# Nanobody Substitutions at a Ferredoxin Interface

The target is ferredoxin from Actinomycetes.

Target sequence: MTYVIGKPCVDVMDRACVEECPVDCIYEGARALYIHPDECVDCGACEPVCPVEAIYYEDDLPDEFEAYKEDNDAFFSETLPGRDEPLGSPGGAAKLGPVAADAPLVASLPPQQP

Starting nanobody, numbered sequentially: QVQLQESGGGLVQPGGSLRLSCAASGDISGIDYMGWYRQAPGHQRELVAVKTSGPLALYTESVKGRFTISRDNARKMVYLQMNSLKPEDTAVYYCNAIEYRFELEPGYNEDYWGQGTQVTVSS

The predicted pose of the binder on its target:
């Protein structure tokens, strides 16, 4: 079980959630943030601090954001543009730094916040 | 640079099937993601499906289990197999391709669009 970041984060990337994560499992893509599903310890600290209410416990995820569950996982398990292997489980977002790409669903969205 | 041309749209009865095709020309080896979007009258354009260069394909919830995106690099084609069609699937369907241009700016991508093909599902 994990927390999932949905559509409202795209092109916002407030990052308040990053400061609250005790295991540093919230990673930065080009247009959105991604919670690592296996590094997450289900503490819930990130959810209430998001100003656009983008973060949900997996079981509470609205139907309209269901595809983001798979997209958040793909950020780590699929080979992203510009790379030759998946990110896997880096063990901390600070070590990895910002990633200059996004998982396929986020990358495919039109610009948010017109 | 990439140019996209859709075909395969048409009129079909509810429960029927259509296969949309997207012919790509130019240098498709630099394309990172390819997908299908649709736009119904009075609605915003929405993502239908997106395909990575690997095995992963993602779908909007309303088409999951009914639509399949696939890619044939030898023929420079991308397909959308649409089964169990419903009136709410009526829309103009657009092929899309996304290419990251890291040499220009980190995180920057360009998107390419086809002209669209009409799909009409009516009883």
């Amino acid at each position: 079980m994990t927390y999932v970041i949905g559509k409202p984060c795209v092109d916002v990337m407030d990052r308040a959630c990053v400061e609250e994560c005790p295991v540093d499992c919230i990673y930065e893509g080009a247009r959105a943030l991604y919670i690592h599903p296996d590094e997450c310890v289900d503490c819930g600290a990130c959810e209430p601090v998001c100003p656009v209410e983008a973060i949900y416990y997996e079981d509470d995820l609205p139907d309209e954001f269901e595809a983001y569950k798979e997209d958040n996982d793909a950020f780590f398990s699929e080979t992203l543009p510009g790379r030759d292997e998946p990110l896997g489980s880096p063990g901390g977002a600070a070590k990895l730094g910002p990633v200059a790409a996004d998982a396929p669903l986020v990358a495919s969205l039109p610009p948010q916040q017109p | 640079q990439v140019q996209l041309q859709e075909s395969g749209g048409g009129l079909v009865q509810p429960g029927g099937s259509l296969r949309l095709s997207c012919a790509a020309s130019g240098d498709i080896s630099g394309i990172d993601y390819m997908g299908w979007y649709r736009q119904a009258p009075g609605h915003q354009r929405e993502l239908v499906a997106v395909k990575t260069s690997g095995p992963l394909a993602l779908y909007t919830e309303s088409v999951k289990g009914r639509f399949t995106i696939s890619r044939d690099n030898a023929r420079k084609m991308v397909y959308l197999q649409m089964n169990s069609l419903k009136p709410e699937d009526t829309a103009v369907y657009y092929c899309n391709a996304i290419e990251y241009r890291f040499e220009l700016e980190p995180g920057y991508n360009e998107d390419y669009w086809g002209q669209g093909t009409q799909v009409t599902v009516s009883s």

All structures and changes in binding here come from computation, not experiment.

## Trial 1

Q: The binder's Y33, in CDR1, packs against target P81, A103, P104 and A107 and hydrogen-bonds to the D102 backbone. Is Y33→L predicted to raise affinity?

A: No, predicted affinity falls sharply, and the complex can no longer be modelled with confidence. Leucine lacks the broad ring and the hydroxyl, which probably anchor the binder. The starting design remains the parent, the best design so far.

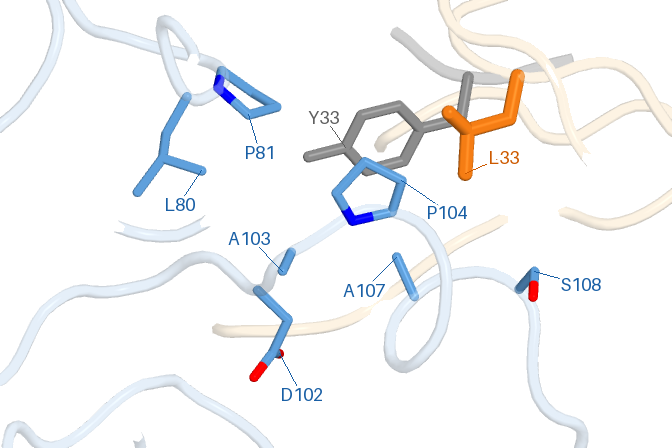
Y33→L near target P81, D102 and P104, with the old side chain gray, the new one orange and target residues blue. The close-ups each come from a single predicted structure, whose polar contacts are dashed; the text follows the consensus of the predictions, so the two can differ.

## Trial 2

Q: The binder's L58, in CDR2, lies against target helix residues E70 and D71. Suppose someone swapped in L58→Q. Would that be an upgrade?

A: No, a predicted downgrade. Glutamine touches and hydrogen-bonds to D71, but the E70 contact goes and the binder shifts. An exposed hydrogen bond may be poor payment for leucine's nonpolar packing.

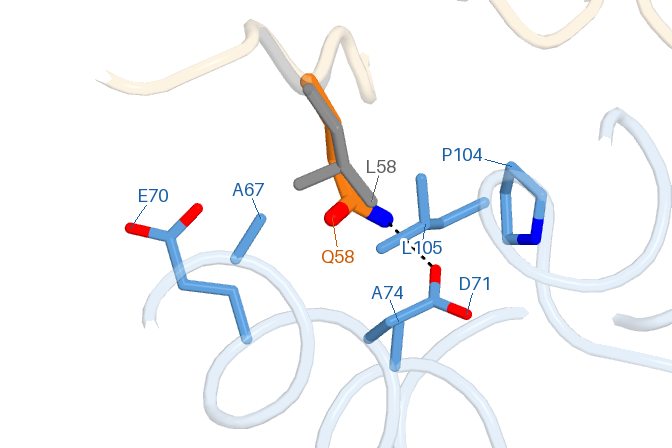
L58→Q beside target E70 and D71.

## Trial 3

Q: The binder's D111, in CDR3, makes no lasting contact with the target. Good or bad for binding: D111→H?

A: Good, by prediction, and this becomes the parent. Histidine hydrogen-bonds to the backbone of target A107 and rests on S108, while binder I98 gains contact with A107. Unlike aspartate, it can donate to a backbone carbonyl, and shedding a negative charge may also suit this acidic target.

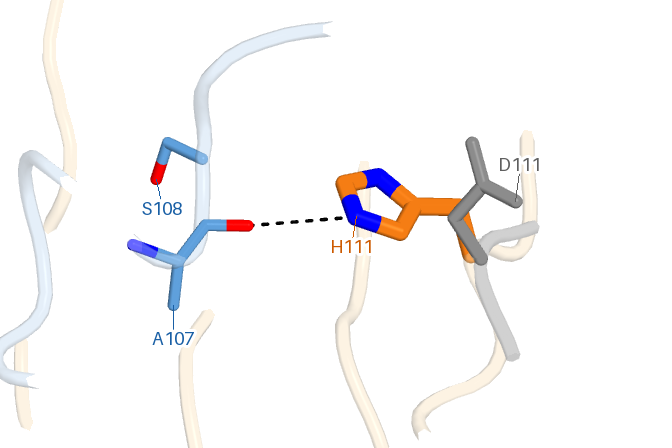
D111→H beside target A107 and S108.

## Trial 4

Q: The binder's P106, in CDR3, only grazes target A100. Should the P106→Y variant be considered a downgrade from the parent?

A: Yes, a large predicted downgrade. Tyrosine finds no steady contact, and binder G107 loses its backbone hydrogen bond with target A100. Proline's rigidity probably holds the loop in shape for that bond.

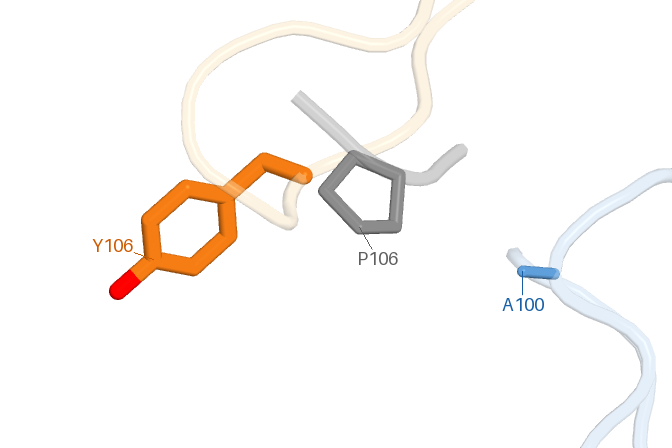
P106→Y near target A100.

## Trial 5

Q: The binder's I28, in CDR1, has no persistent target contact. Does I28→F improve complementarity at the interface?

A: No, predicted binding is essentially unchanged, and the parent keeps I28. Phenylalanine does not engage the target either, so its larger surface apparently has nothing to cover.

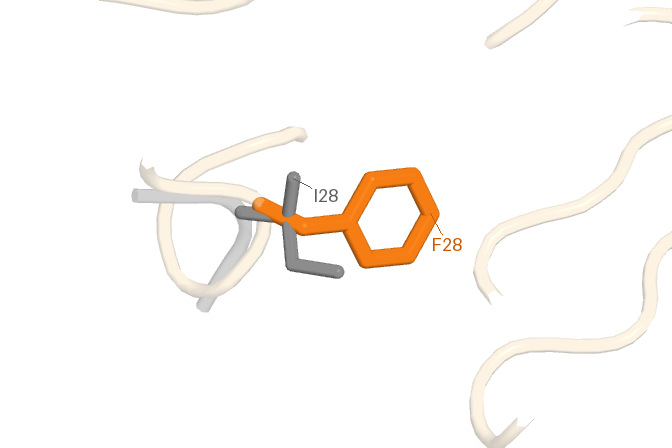
I28→F, with no target residue close enough to draw.

## Trial 6

Q: The binder's Y100, in CDR3, packs against target P81, A101 and A107 and hydrogen-bonds to the D102 backbone. Could Y100→N weaken the interaction?

A: Yes, it is predicted to weaken it greatly. Asparagine retains only the P81 contact, and binder I98 lets go of target A107. The small amide seems too short to bridge the target's loops as tyrosine does.

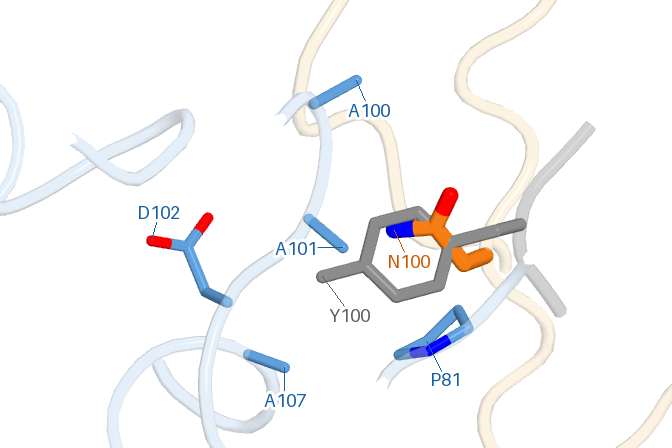
Y100→N among target P81, A101, D102 and A107.

## Trial 7

Q: The binder's Y59, in CDR2, just brushes target A67. Is Y59→P a gain-of-affinity substitution?

A: No, computed affinity stays about level, so Y59 remains. Proline brushes A67 too, although binder L58 loses contact with target L105. This position is probably too peripheral to matter much.

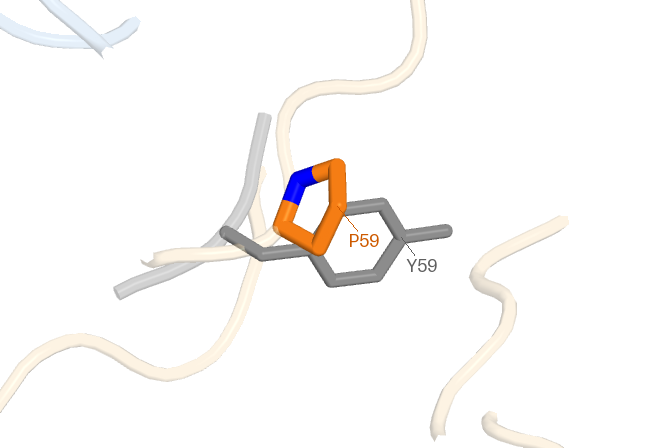
Y59→P, with no target residue within drawing distance.

## Trial 8

Q: Consider again binder Y100, spanning target P81, A101 and A107 and bonded to the D102 backbone. Would Y100→D be an upgrade?

A: No, a severe predicted downgrade. Aspartate touches only P81. Binder F102 loses target P81 and A100, and binder I98 loses target A107. New contacts from binder E61 to target E66 and binder N109 to target A107 do not compensate. Asparagine also fares badly, so the missing ring and hydroxyl likely matter more than the charge.

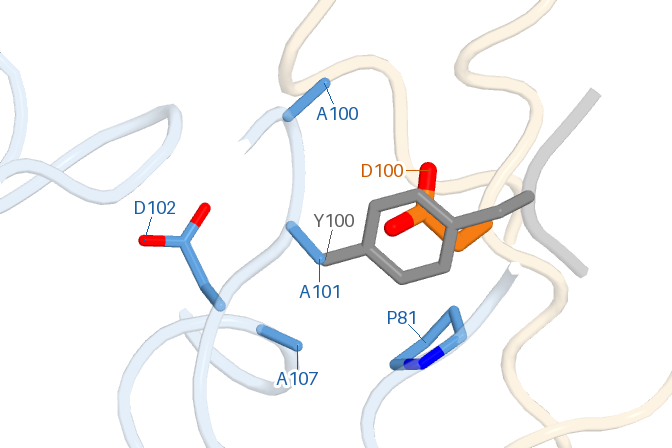
Y100→D among target P81, A101, D102 and A107.

## Trial 9

Q: The binder's L56, in CDR2, touches target E78 and P104. Good or bad for binding: L56→F?

A: Good, the prediction says, and F56 joins H111 in the parent. Phenylalanine keeps those contacts and extends to target helix residues E70 and A74, while binder L58 trades target E70 for A67. The wider ring probably fills the space between that helix and P104 more completely.

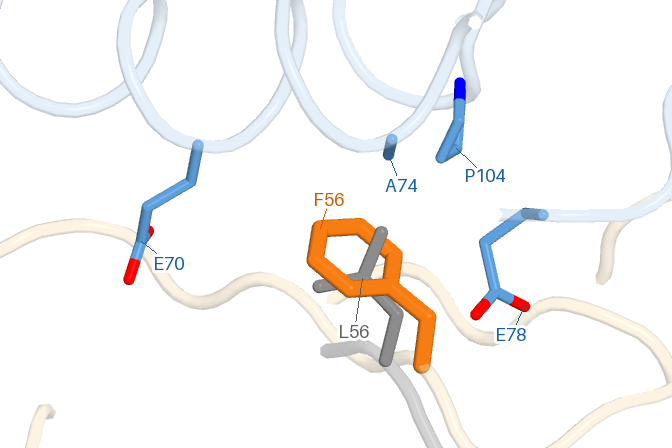
L56→F among target E70, A74, E78 and P104.

## Trial 10

Q: The binder's D32, in CDR1, rests against target loop residue P81. Should D32→Y be counted a downgrade from the parent?

A: Yes, a predicted downgrade. Tyrosine keeps P81 and hydrogen-bonds to the target's G82 backbone, but hydrogen bonds vanish from binder T52 to target E78 and from binder Y100 to the target's D102 backbone. The longer side chain may disturb how its neighbours sit.

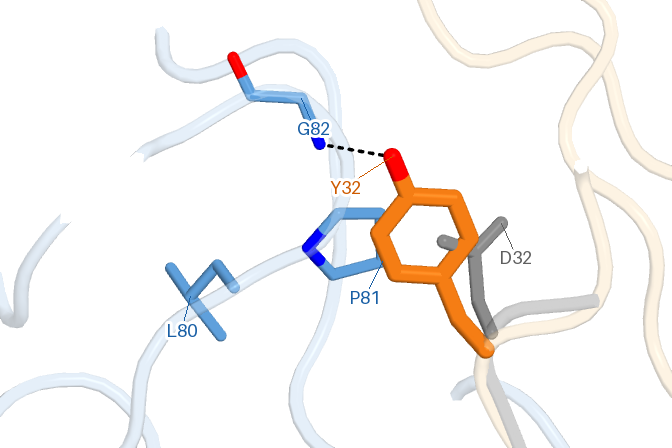
D32→Y beside target P81 and G82.

## Trial 11

Q: The binder's I98, in CDR3, packs against target helix residues A107 and S108. Does I98→T improve the fit?

A: No, modelled binding worsens. Threonine holds only A107, and other contacts rearrange. Binder Y37 gains a hydrogen bond to target S108, binder L47 moves from target S108 to L105, and binder L58 replaces F56 on target E70. The bond from binder T52 to target E78 also breaks. The cost may lie in this reshuffling rather than in side-chain size.

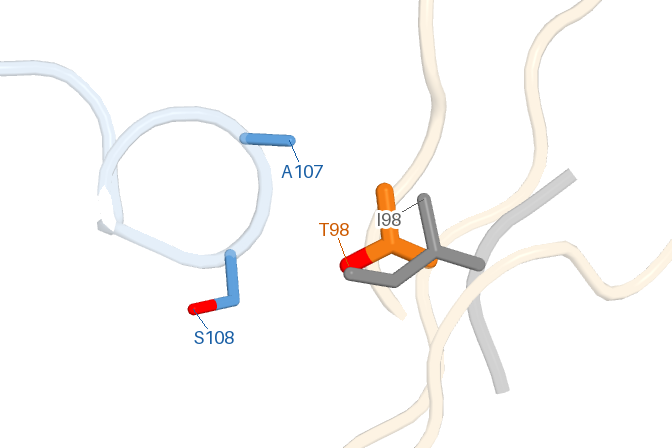
I98→T beside target A107 and S108.

## Trial 12

Q: Binder I98 still sits on target A107 and S108. Could I98→S weaken the interaction?

A: Unlikely; predicted binding stays similar, and the parent keeps I98. Serine makes no steady contact, and binder T52 again loses its bond to target E78. Isoleucine's packing thus looks dispensable, and the contacts do not clearly explain why serine is tolerated when threonine is not.

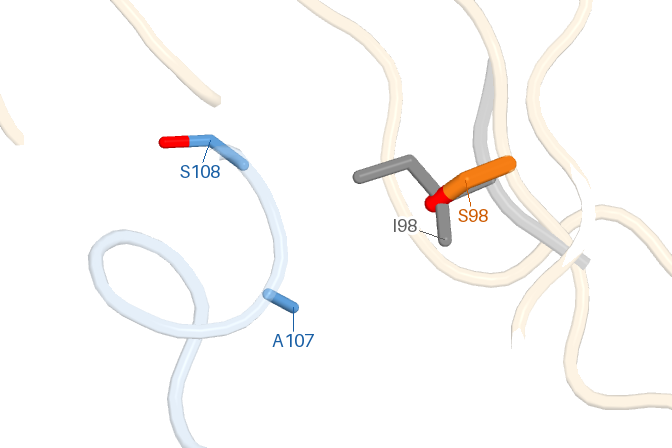
I98→S beside target A107 and S108.

## Trial 13

Q: In the current parent, binder Y100 packs against target P81 and A101 and bonds to the D102 backbone. Is Y100→I a gain-of-affinity substitution?

A: No, predicted affinity drops steeply. Isoleucine reaches only P81, binder F102 loses target G82, and binder G107 loses its backbone bond with target A100. Polar, charged and aliphatic replacements all fare poorly, suggesting that the site needs tyrosine's reach, ring and hydroxyl, though their separate contributions are untested.

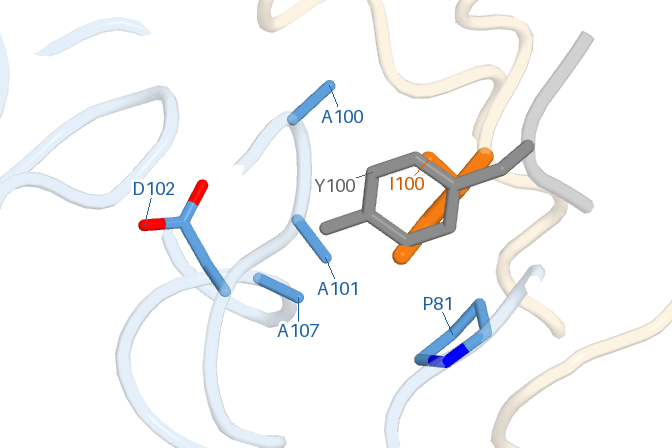
Y100→I among target P81, A100, A101 and D102.

## Trial 14

Q: The binder's G54, in CDR2, makes only glancing contact with target E78. Suppose someone swapped in G54→D. Would that be an upgrade?

A: No, a computed downgrade. Aspartate hydrogen-bonds to the target's T79 backbone but brings its negative charge close to E78. Binder T52 loses its bond to E78, while binder L58 regains target E70. Repulsion plausibly outweighs the gains, and glycine's flexibility may be missed too.

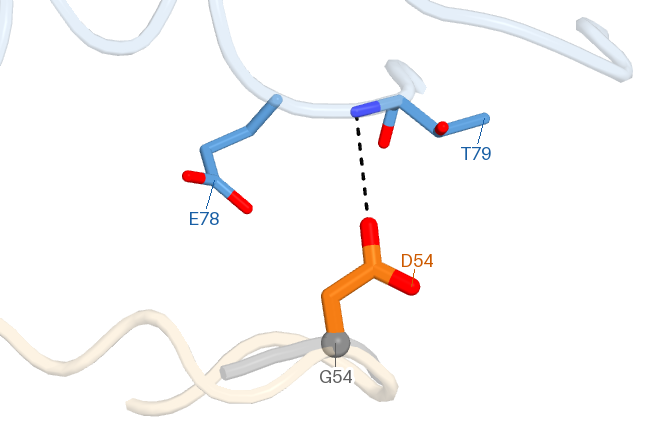
G54→D beside target E78 and T79.

## Trial 15

Q: The binder's F56 covers target E70, A74, E78 and P104. Good or bad for binding: F56→N?

A: Bad, by a wide predicted margin. Asparagine touches only E78, hydrogen-bonding to it through both backbone and side chain. Binder T52 now packs on E78, and binder L58 slides from target A67 and L105 to E70 and P104. With phenylalanine ahead of leucine and asparagine far behind, this site appears to reward nonpolar coverage over hydrogen bonds.

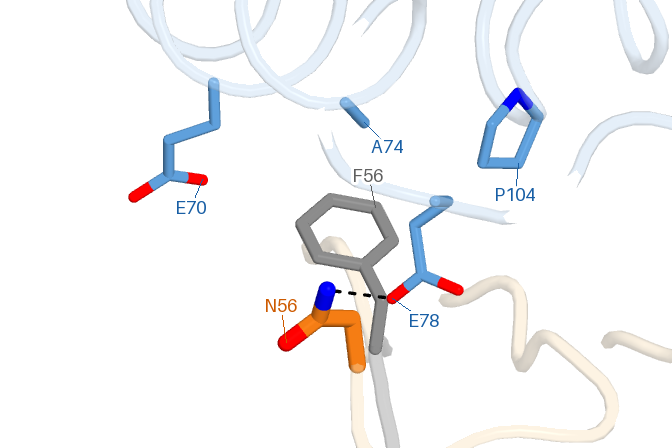
F56→N among target E70, A74, E78 and P104.

## Trial 16

Q: Binder D32 still leans on target P81. Should the D32→E variant be considered a downgrade from the parent?

A: Yes, a predicted downgrade. Glutamate preserves the charge and the P81 contact, but binder T52 loses its bond to target E78. That loss alone is a weak explanation, since I98→S tolerates it. Both replacements at position 32 are longer than aspartate, hinting that a compact residue fits best.

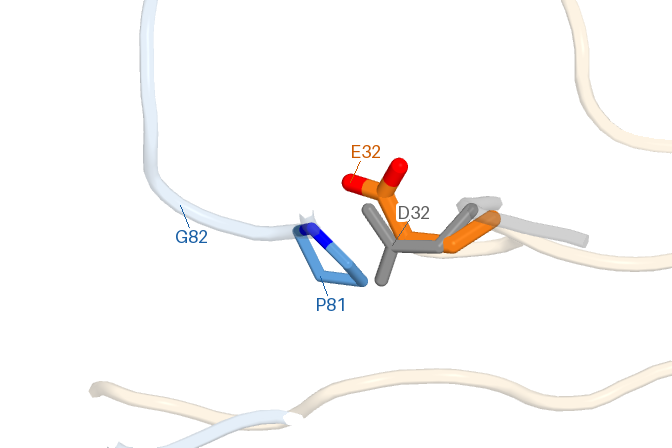
D32→E beside target P81 and G82.

## What the target wants

The best design carries D111→H/L56→F and is predicted to bind far better than the starting nanobody, with a confidently modelled interface.

Final sequence: QVQLQESGGGLVQPGGSLRLSCAASGDISGIDYMGWYRQAPGHQRELVAVKTSGPFALYTESVKGRFTISRDNARKMVYLQMNSLKPEDTAVYYCNAIEYRFELEPGYNEHYWGQGTQVTVSS

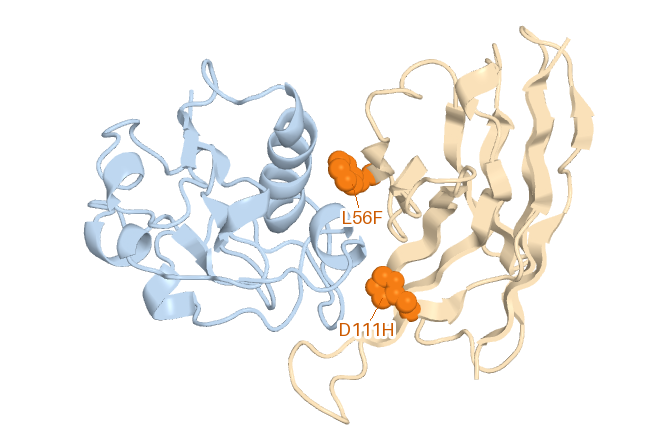
The whole final complex, with the target pale blue, the binder pale orange and the changed side chains as orange spheres.

The predictions favor tyrosines at binder positions 33 and 100, each packing against target P81 and hydrogen-bonding to the D102 backbone. In CDR2, they favor an aromatic ring at 56, spanning target A74 and P104, with nonpolar leucine beside it at 58. In CDR3, they favor histidine at 111 to reach the target's A107 backbone, and proline at 106, which probably positions binder G107 against target A100.

Binder positions 28 and 59 tolerate the substitutions tried, and 98 accepts serine but not threonine. The predictions argue against replacing the anchoring tyrosines with smaller residues, lengthening binder D32, placing a negative charge at binder position 54 near target E78, or trading nonpolar packing at 56 and 58 for hydrogen bonds.